# Side-chain preferences of a minibinder against an Amphritea pentapeptide repeat protein

The target is a pentapeptide repeat-containing protein from Amphritea, possibly a single domain of it: LNGAKLIEAKLIEAELNGANLIEAELNGADLIRAYCIEANLIEAKLNGAFFAGADLTRASLQYADLTKADFLDATIVGVKVHNAVIERNSSKEVTKELLRMKQEQEEQPTLF

The starting design is a 72-residue minibinder: SKEELEERSDQAEEQYVAISQAPLSSADRRAQLEELKAGLEELHEEAKGVDPDLARNVSRLIEYVQLKIADQ

The site lies on target loops, where acidic E8, D30, D70 and D73 and basic R33 and K92 accompany nonpolar I12, I32, F50 and L72. The binder meets it with helix 1 (positions 10 to 16) and helix 3 (positions 56 to 71). All structures and effects described here come from computational prediction of the interface, not from measurement. Each mutant is built on and compared with the current lead, initially the starting design. Mutated residues always belong to the binder.

## Helix 3 across the target loops

The first mutation is Y64→W. The tyrosine rests on target I32, A52, G53, L72 and D73 and hydrogen-bonds to D73. The change is computed to be strongly unfavorable. Tryptophan keeps these contacts and reaches target R33, but binder R56 loses its hydrogen bond to the target G28 backbone and binder E63 leaves target I12. The larger ring may shift the helix.

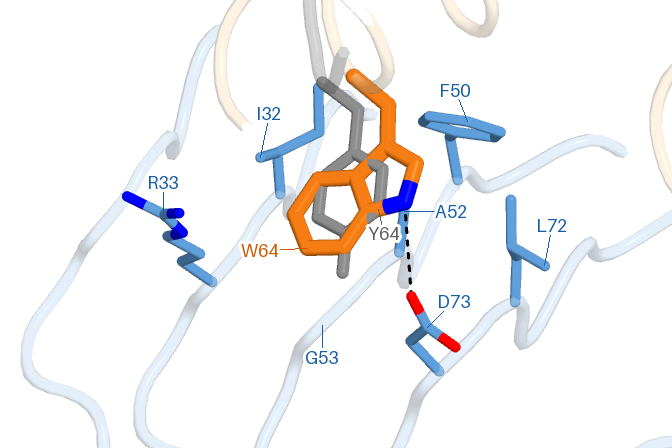
Y64→W near target I32, A52, L72 and D73, with the old side chain gray, the new one orange and target residues blue. In every panel, a dashed line is a polar contact in that particular model; the text goes by what most predictions agree on, which may be fewer bonds.

R56→S and R60→H replace arginines that both hydrogen-bond to the target G28 backbone. R56 also touches target E8, while R60 bonds to the backbone of target G48 and lies against D30 and F50. The pair is computed to be highly unfavorable, and the complex cannot be modelled with confidence. The shorter side chains plausibly fail to reach the backbone, though their effects cannot be separated.

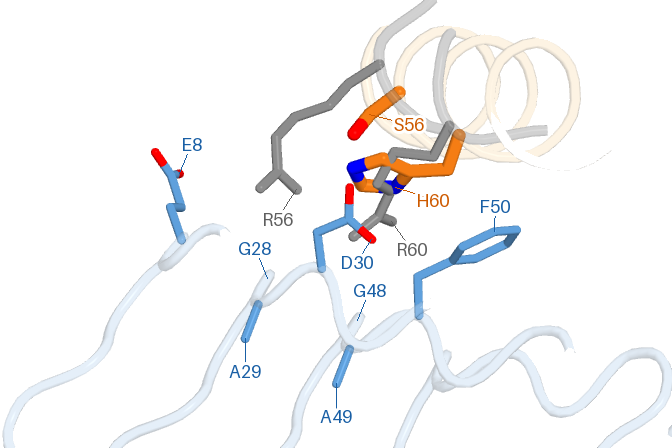
R56→S and R60→H near target E8, G28, D30, G48 and F50.

Next, R60→D and Y64→F alter the residues bonded to the target backbone and to target D73, respectively. The computed effect is again strongly unfavorable. Phenylalanine preserves the packing without the hydrogen bond, and aspartate gives up the backbone bonds while placing negative charge beside target D30. Either could be costly, and a new salt bridge from binder K68 to target D73 does not compensate.

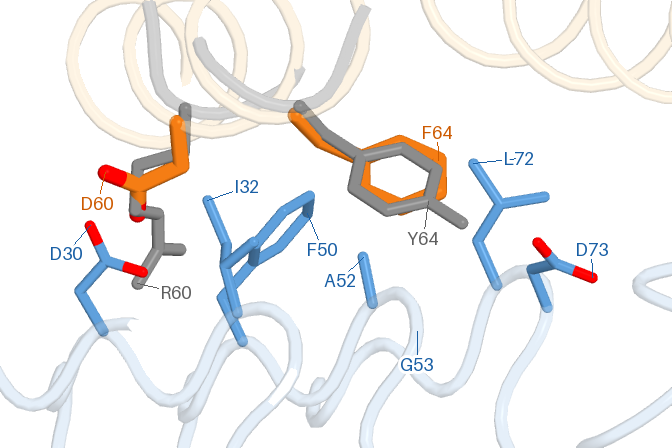
R60→D and Y64→F near target D30, I32, F50, L72 and D73.

L67→F changes a leucine whose only target contact is R33. This mutation is computed to be favorable, and the mutant becomes the current lead. The ring spans target I12, E13, I32 and R33, probably covering surface that leucine leaves open. Binder R60 gains a bond to the target A29 backbone, although binder D10 loses its salt bridge to target K92 and binder E63 slips off target I12.

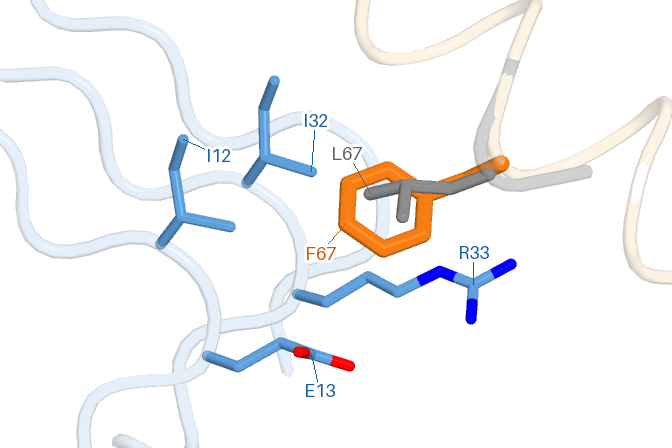
L67→F near target I12, E13, I32 and R33.

## Contacts around target F50, D73 and K92

D10→H and L61→M modify an aspartate that now only grazes target K92 and a leucine resting on target F50. Together they are computed to be very unfavorable. Histidine brushes target S91, and methionine lies against target L72 instead of F50. Losing the F50 contact may matter, but neither mutation is isolated.

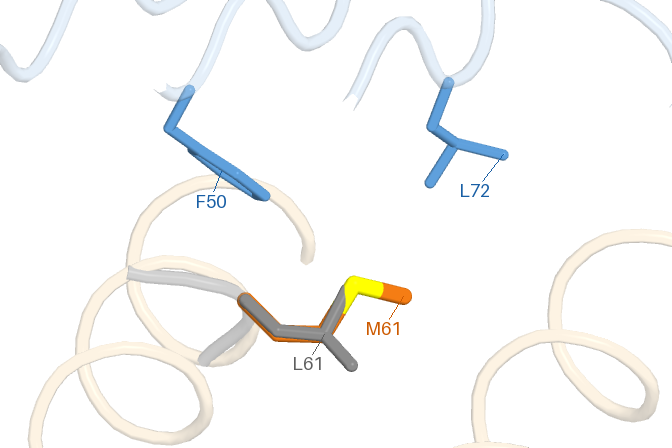
L61→M near target F50 and L72.

R60→D is then tested alone, replacing the arginine bonded to the backbone of target G28, A29 and G48. The computation finds it strongly unfavorable. Aspartate still touches target D30 and F50, but the backbone bonds vanish, as does that of binder R56. A short acid cannot donate these bonds and is probably repelled by D30.

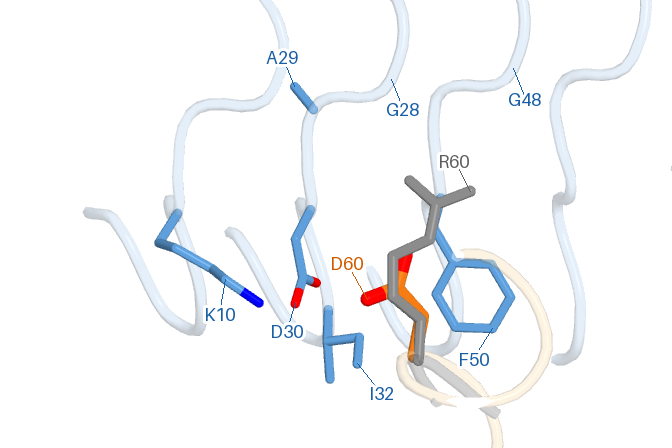
R60→D near target G28, A29, D30, G48 and F50.

Y64→L removes the ring lying between target I32 and L72, along with its bond to target D73. The result is computed to be severely unfavorable, with no reliable binding arrangement predicted. Hydrophobicity alone seems insufficient here, since leucine offers neither a flat face nor a polar tip.

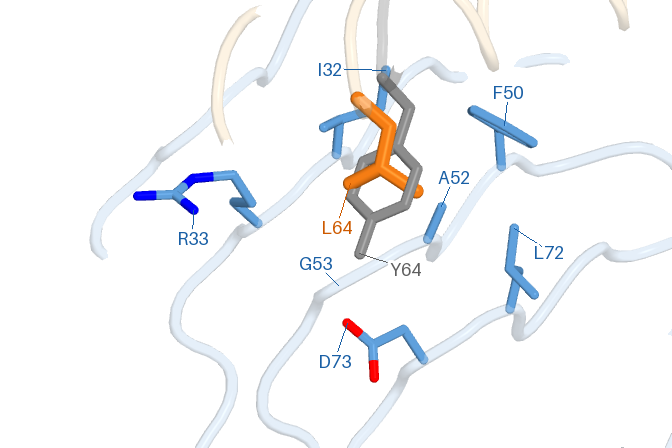
Y64→L near target I32, A52, G53, L72 and D73.

The next mutant combines Y16→H and K68→R. Y16 lies against target L72 and hydrogen-bonds to D73, while K68 sits near the like charge of target R33. The computed effect is neutral, so the current lead stays. Histidine only skims L72 and D73, but R68 forms a salt bridge with D73 and binder D10 regains target K92. Gains and losses may cancel.

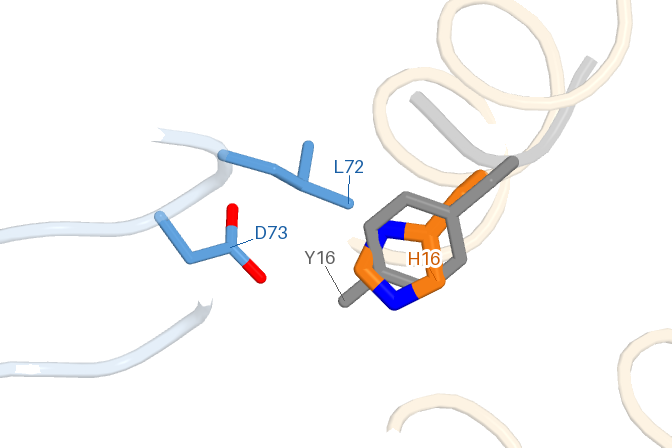
Y16→H near target L72 and D73.

D10→N takes the charge from a residue in marginal contact with target K92. It too is computed to be neutral and is not retained. Asparagine is just as loosely engaged, suggesting that this charge contributes little in the current lead.

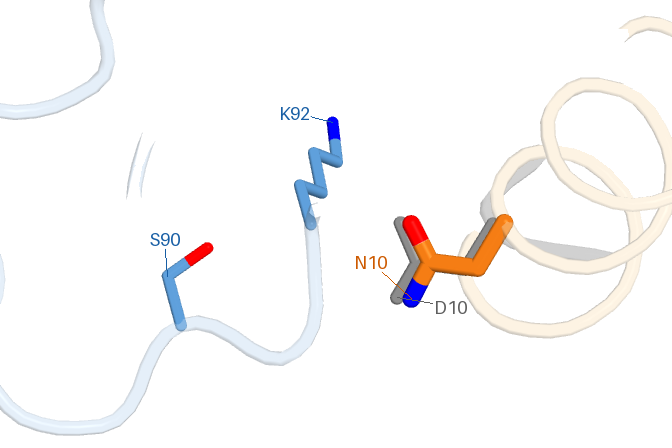
D10→N near target S90 and K92.

R60→K and Y64→H again replace the backbone-bonded arginine and the tyrosine between target I32 and L72. In computation, the combination is highly unfavorable. Lysine trades the backbone bonds for a salt bridge with target D30, and histidine keeps the bond to target D73 but loses I32 and G53. Preserving positive charge and a polar ring is apparently not enough.

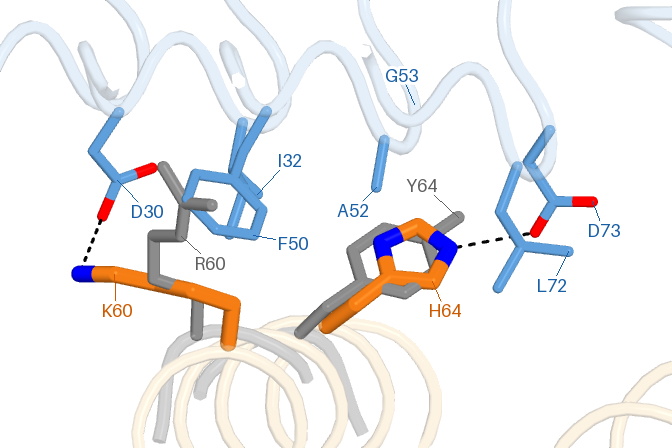
R60→K and Y64→H near target D30, I32, F50, L72 and D73.

## Charged residues near target D70 and G28

E13→R accompanies R56→Q. Binder E13 forms a salt bridge with target K92 while lying close to acidic target D70, and R56 touches target E8 and bonds to the G28 backbone. This mutant is computed to be neutral and is set aside. R13 reverses the charge relationships, pairing with D70 beside the like charge of K92, and also rests on target L72. Q56 holds no stable contact, a loss that R13 might offset.

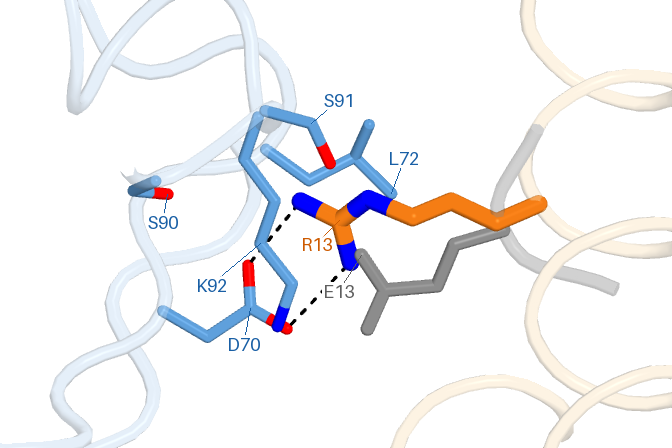
E13→R near target D70, L72 and K92.

E13→R returns with R60→Y, replacing the partner of target K92 and the donor to the target G28, A29 and G48 backbone. The computed outcome is unfavorable. R13 again pairs with target D70. Tyrosine stays on target D30 and F50 but bonds only to G28, while binder R56 exchanges its backbone bond for a salt bridge with target E8. Reduced backbone bonding is a plausible cause, though not an isolated one.

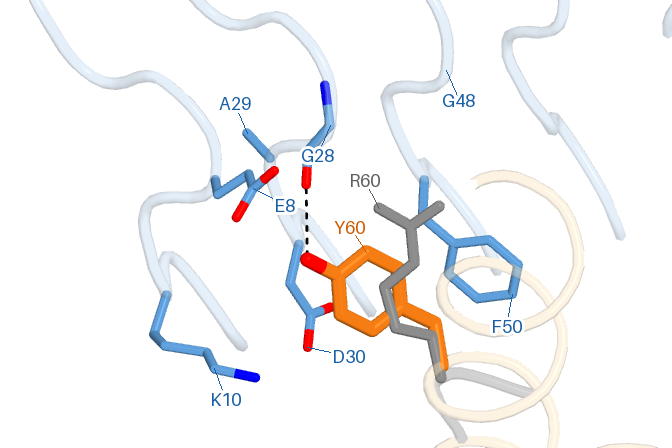
R60→Y near target G28, A29, D30, G48 and F50.

R56→E reverses the charge of the residue touching target E8 and G28. It is computed to be strongly unfavorable. Glutamate finds no lasting contact, and binder R60 loses its bond to target A29. Because Q56 also lacks contacts yet is tolerated alongside R13, negative charge near this acidic surface may add to the penalty.

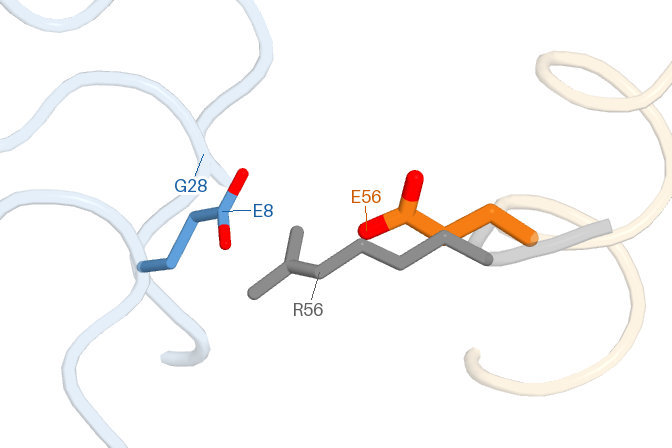
R56→E near target E8 and G28.

E13→T shortens the side chain between target D70 and K92. The mutation is computed to be unfavorable. Threonine makes only faint contact with target L72, binder R56 loses target E8 and G28, and binder R60 loses its A29 bond. Position 13 may need a long, charged side chain that reaches either D70 or K92.

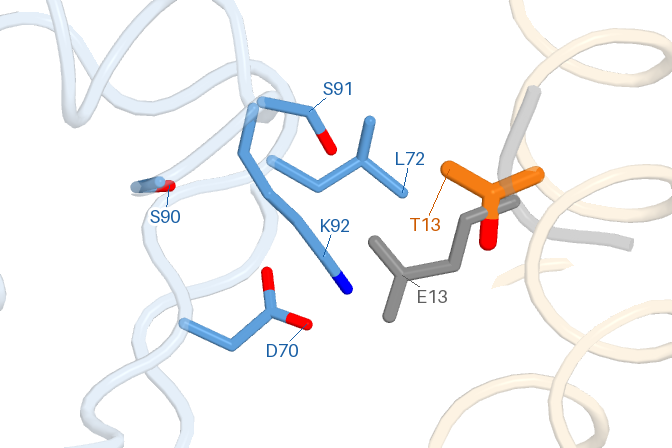
E13→T near target D70, L72 and K92.

## Contacts around target L72 and I32

Y16→F deletes the hydroxyl that bonds to target D73 from a ring resting on target L72. Its computed effect is unfavorable. The packing survives without the bond, so a wholly nonpolar ring may be a poor neighbor for the D73 carboxylate.

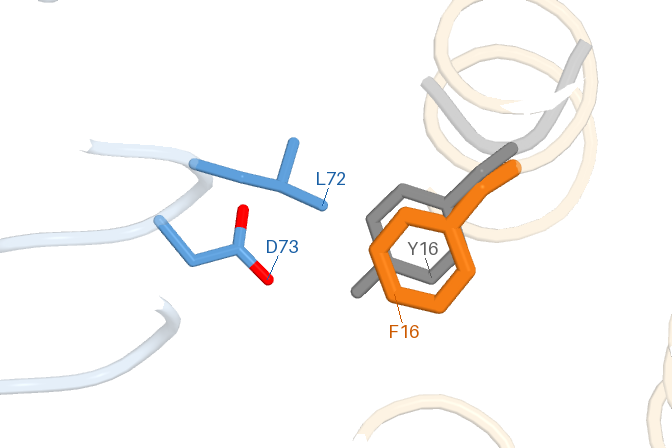
Y16→F near target L72 and D73.

Y16→E and E63→L replace that same tyrosine and a glutamate lying on target I32 near acidic D30. The pair is computed to be favorable and becomes the current lead. L63 keeps the I32 contact without the like charge, and binder D10 recovers its salt bridge with target K92. E16 loses the tyrosine's contacts and sits near the like charge of target D73, so its contacts do not explain the gain. Relief of repulsion at position 63 is a plausible source, but is not tested alone.

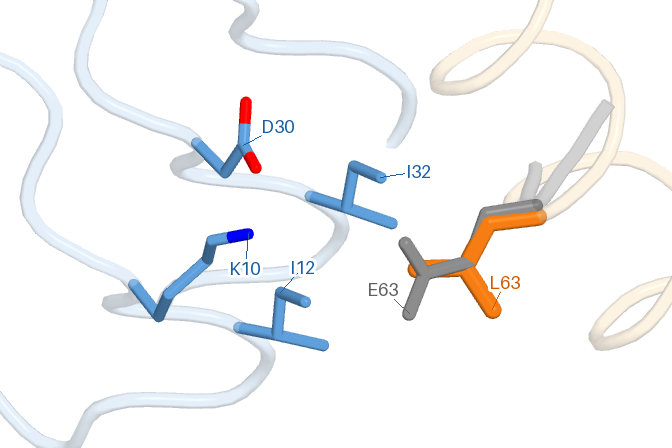
E63→L near target I12, D30 and I32.

R60→H and F67→L change the arginine now bonded to target G28 and G48 and the ring spanning target I12, E13, I32 and R33. This mutant is computed to be strongly unfavorable. Histidine touches target D30 and F50 without backbone bonds, and leucine only grazes I12, I32 and R33. Both losses probably contribute, despite a new salt bridge from binder K68 to target D73.

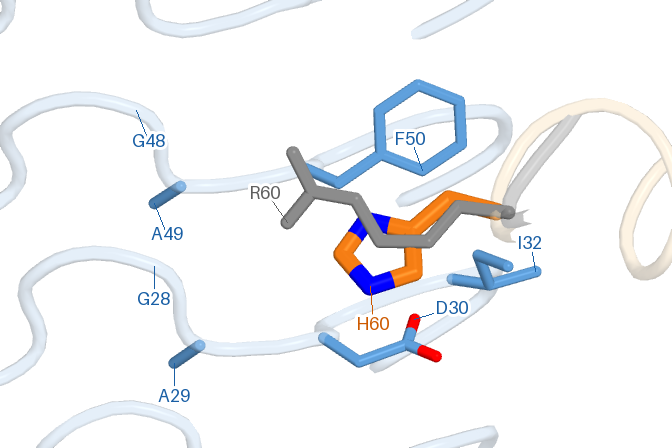
R60→H near target G28, D30, G48 and F50.

## What the target asks of a binder

The best design carries Y16→E, E63→L and L67→F. Its interface is confidently modelled and is computed to be much more favorable than that of the start: SKEELEERSDQAEEQEVAISQAPLSSADRRAQLEELKAGLEELHEEAKGVDPDLARNVSRLILYVQFKIADQ

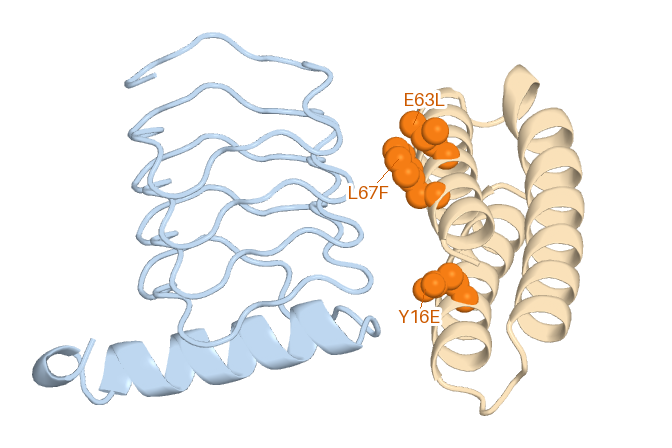
The final complex, with the target pale blue, the binder pale orange and side chains that differ from the start as orange spheres.

The predictions favor an interface carried by binder helix 3. Position 60 prefers arginine, bonded to the target G28 and G48 backbone, with R56 bonded alongside it. Position 64 prefers tyrosine, which fits between target I32 and L72 and bonds to D73, and position 67 prefers phenylalanine over leucine against target I12, I32 and R33. On less direct evidence, leucine suits position 61 on target F50 and position 63 on target I32. Binder D71 pairs with target R33 but is untested.

Helix 1 appears more tolerant. A long, charged residue is favored at position 13, position 10 accepts aspartate or asparagine, and position 16 accepts histidine or glutamate, at least with an accompanying mutation. The predictions argue against acids at positions 56 and 60, tryptophan or leucine at 64, threonine at 13 and phenylalanine at 16.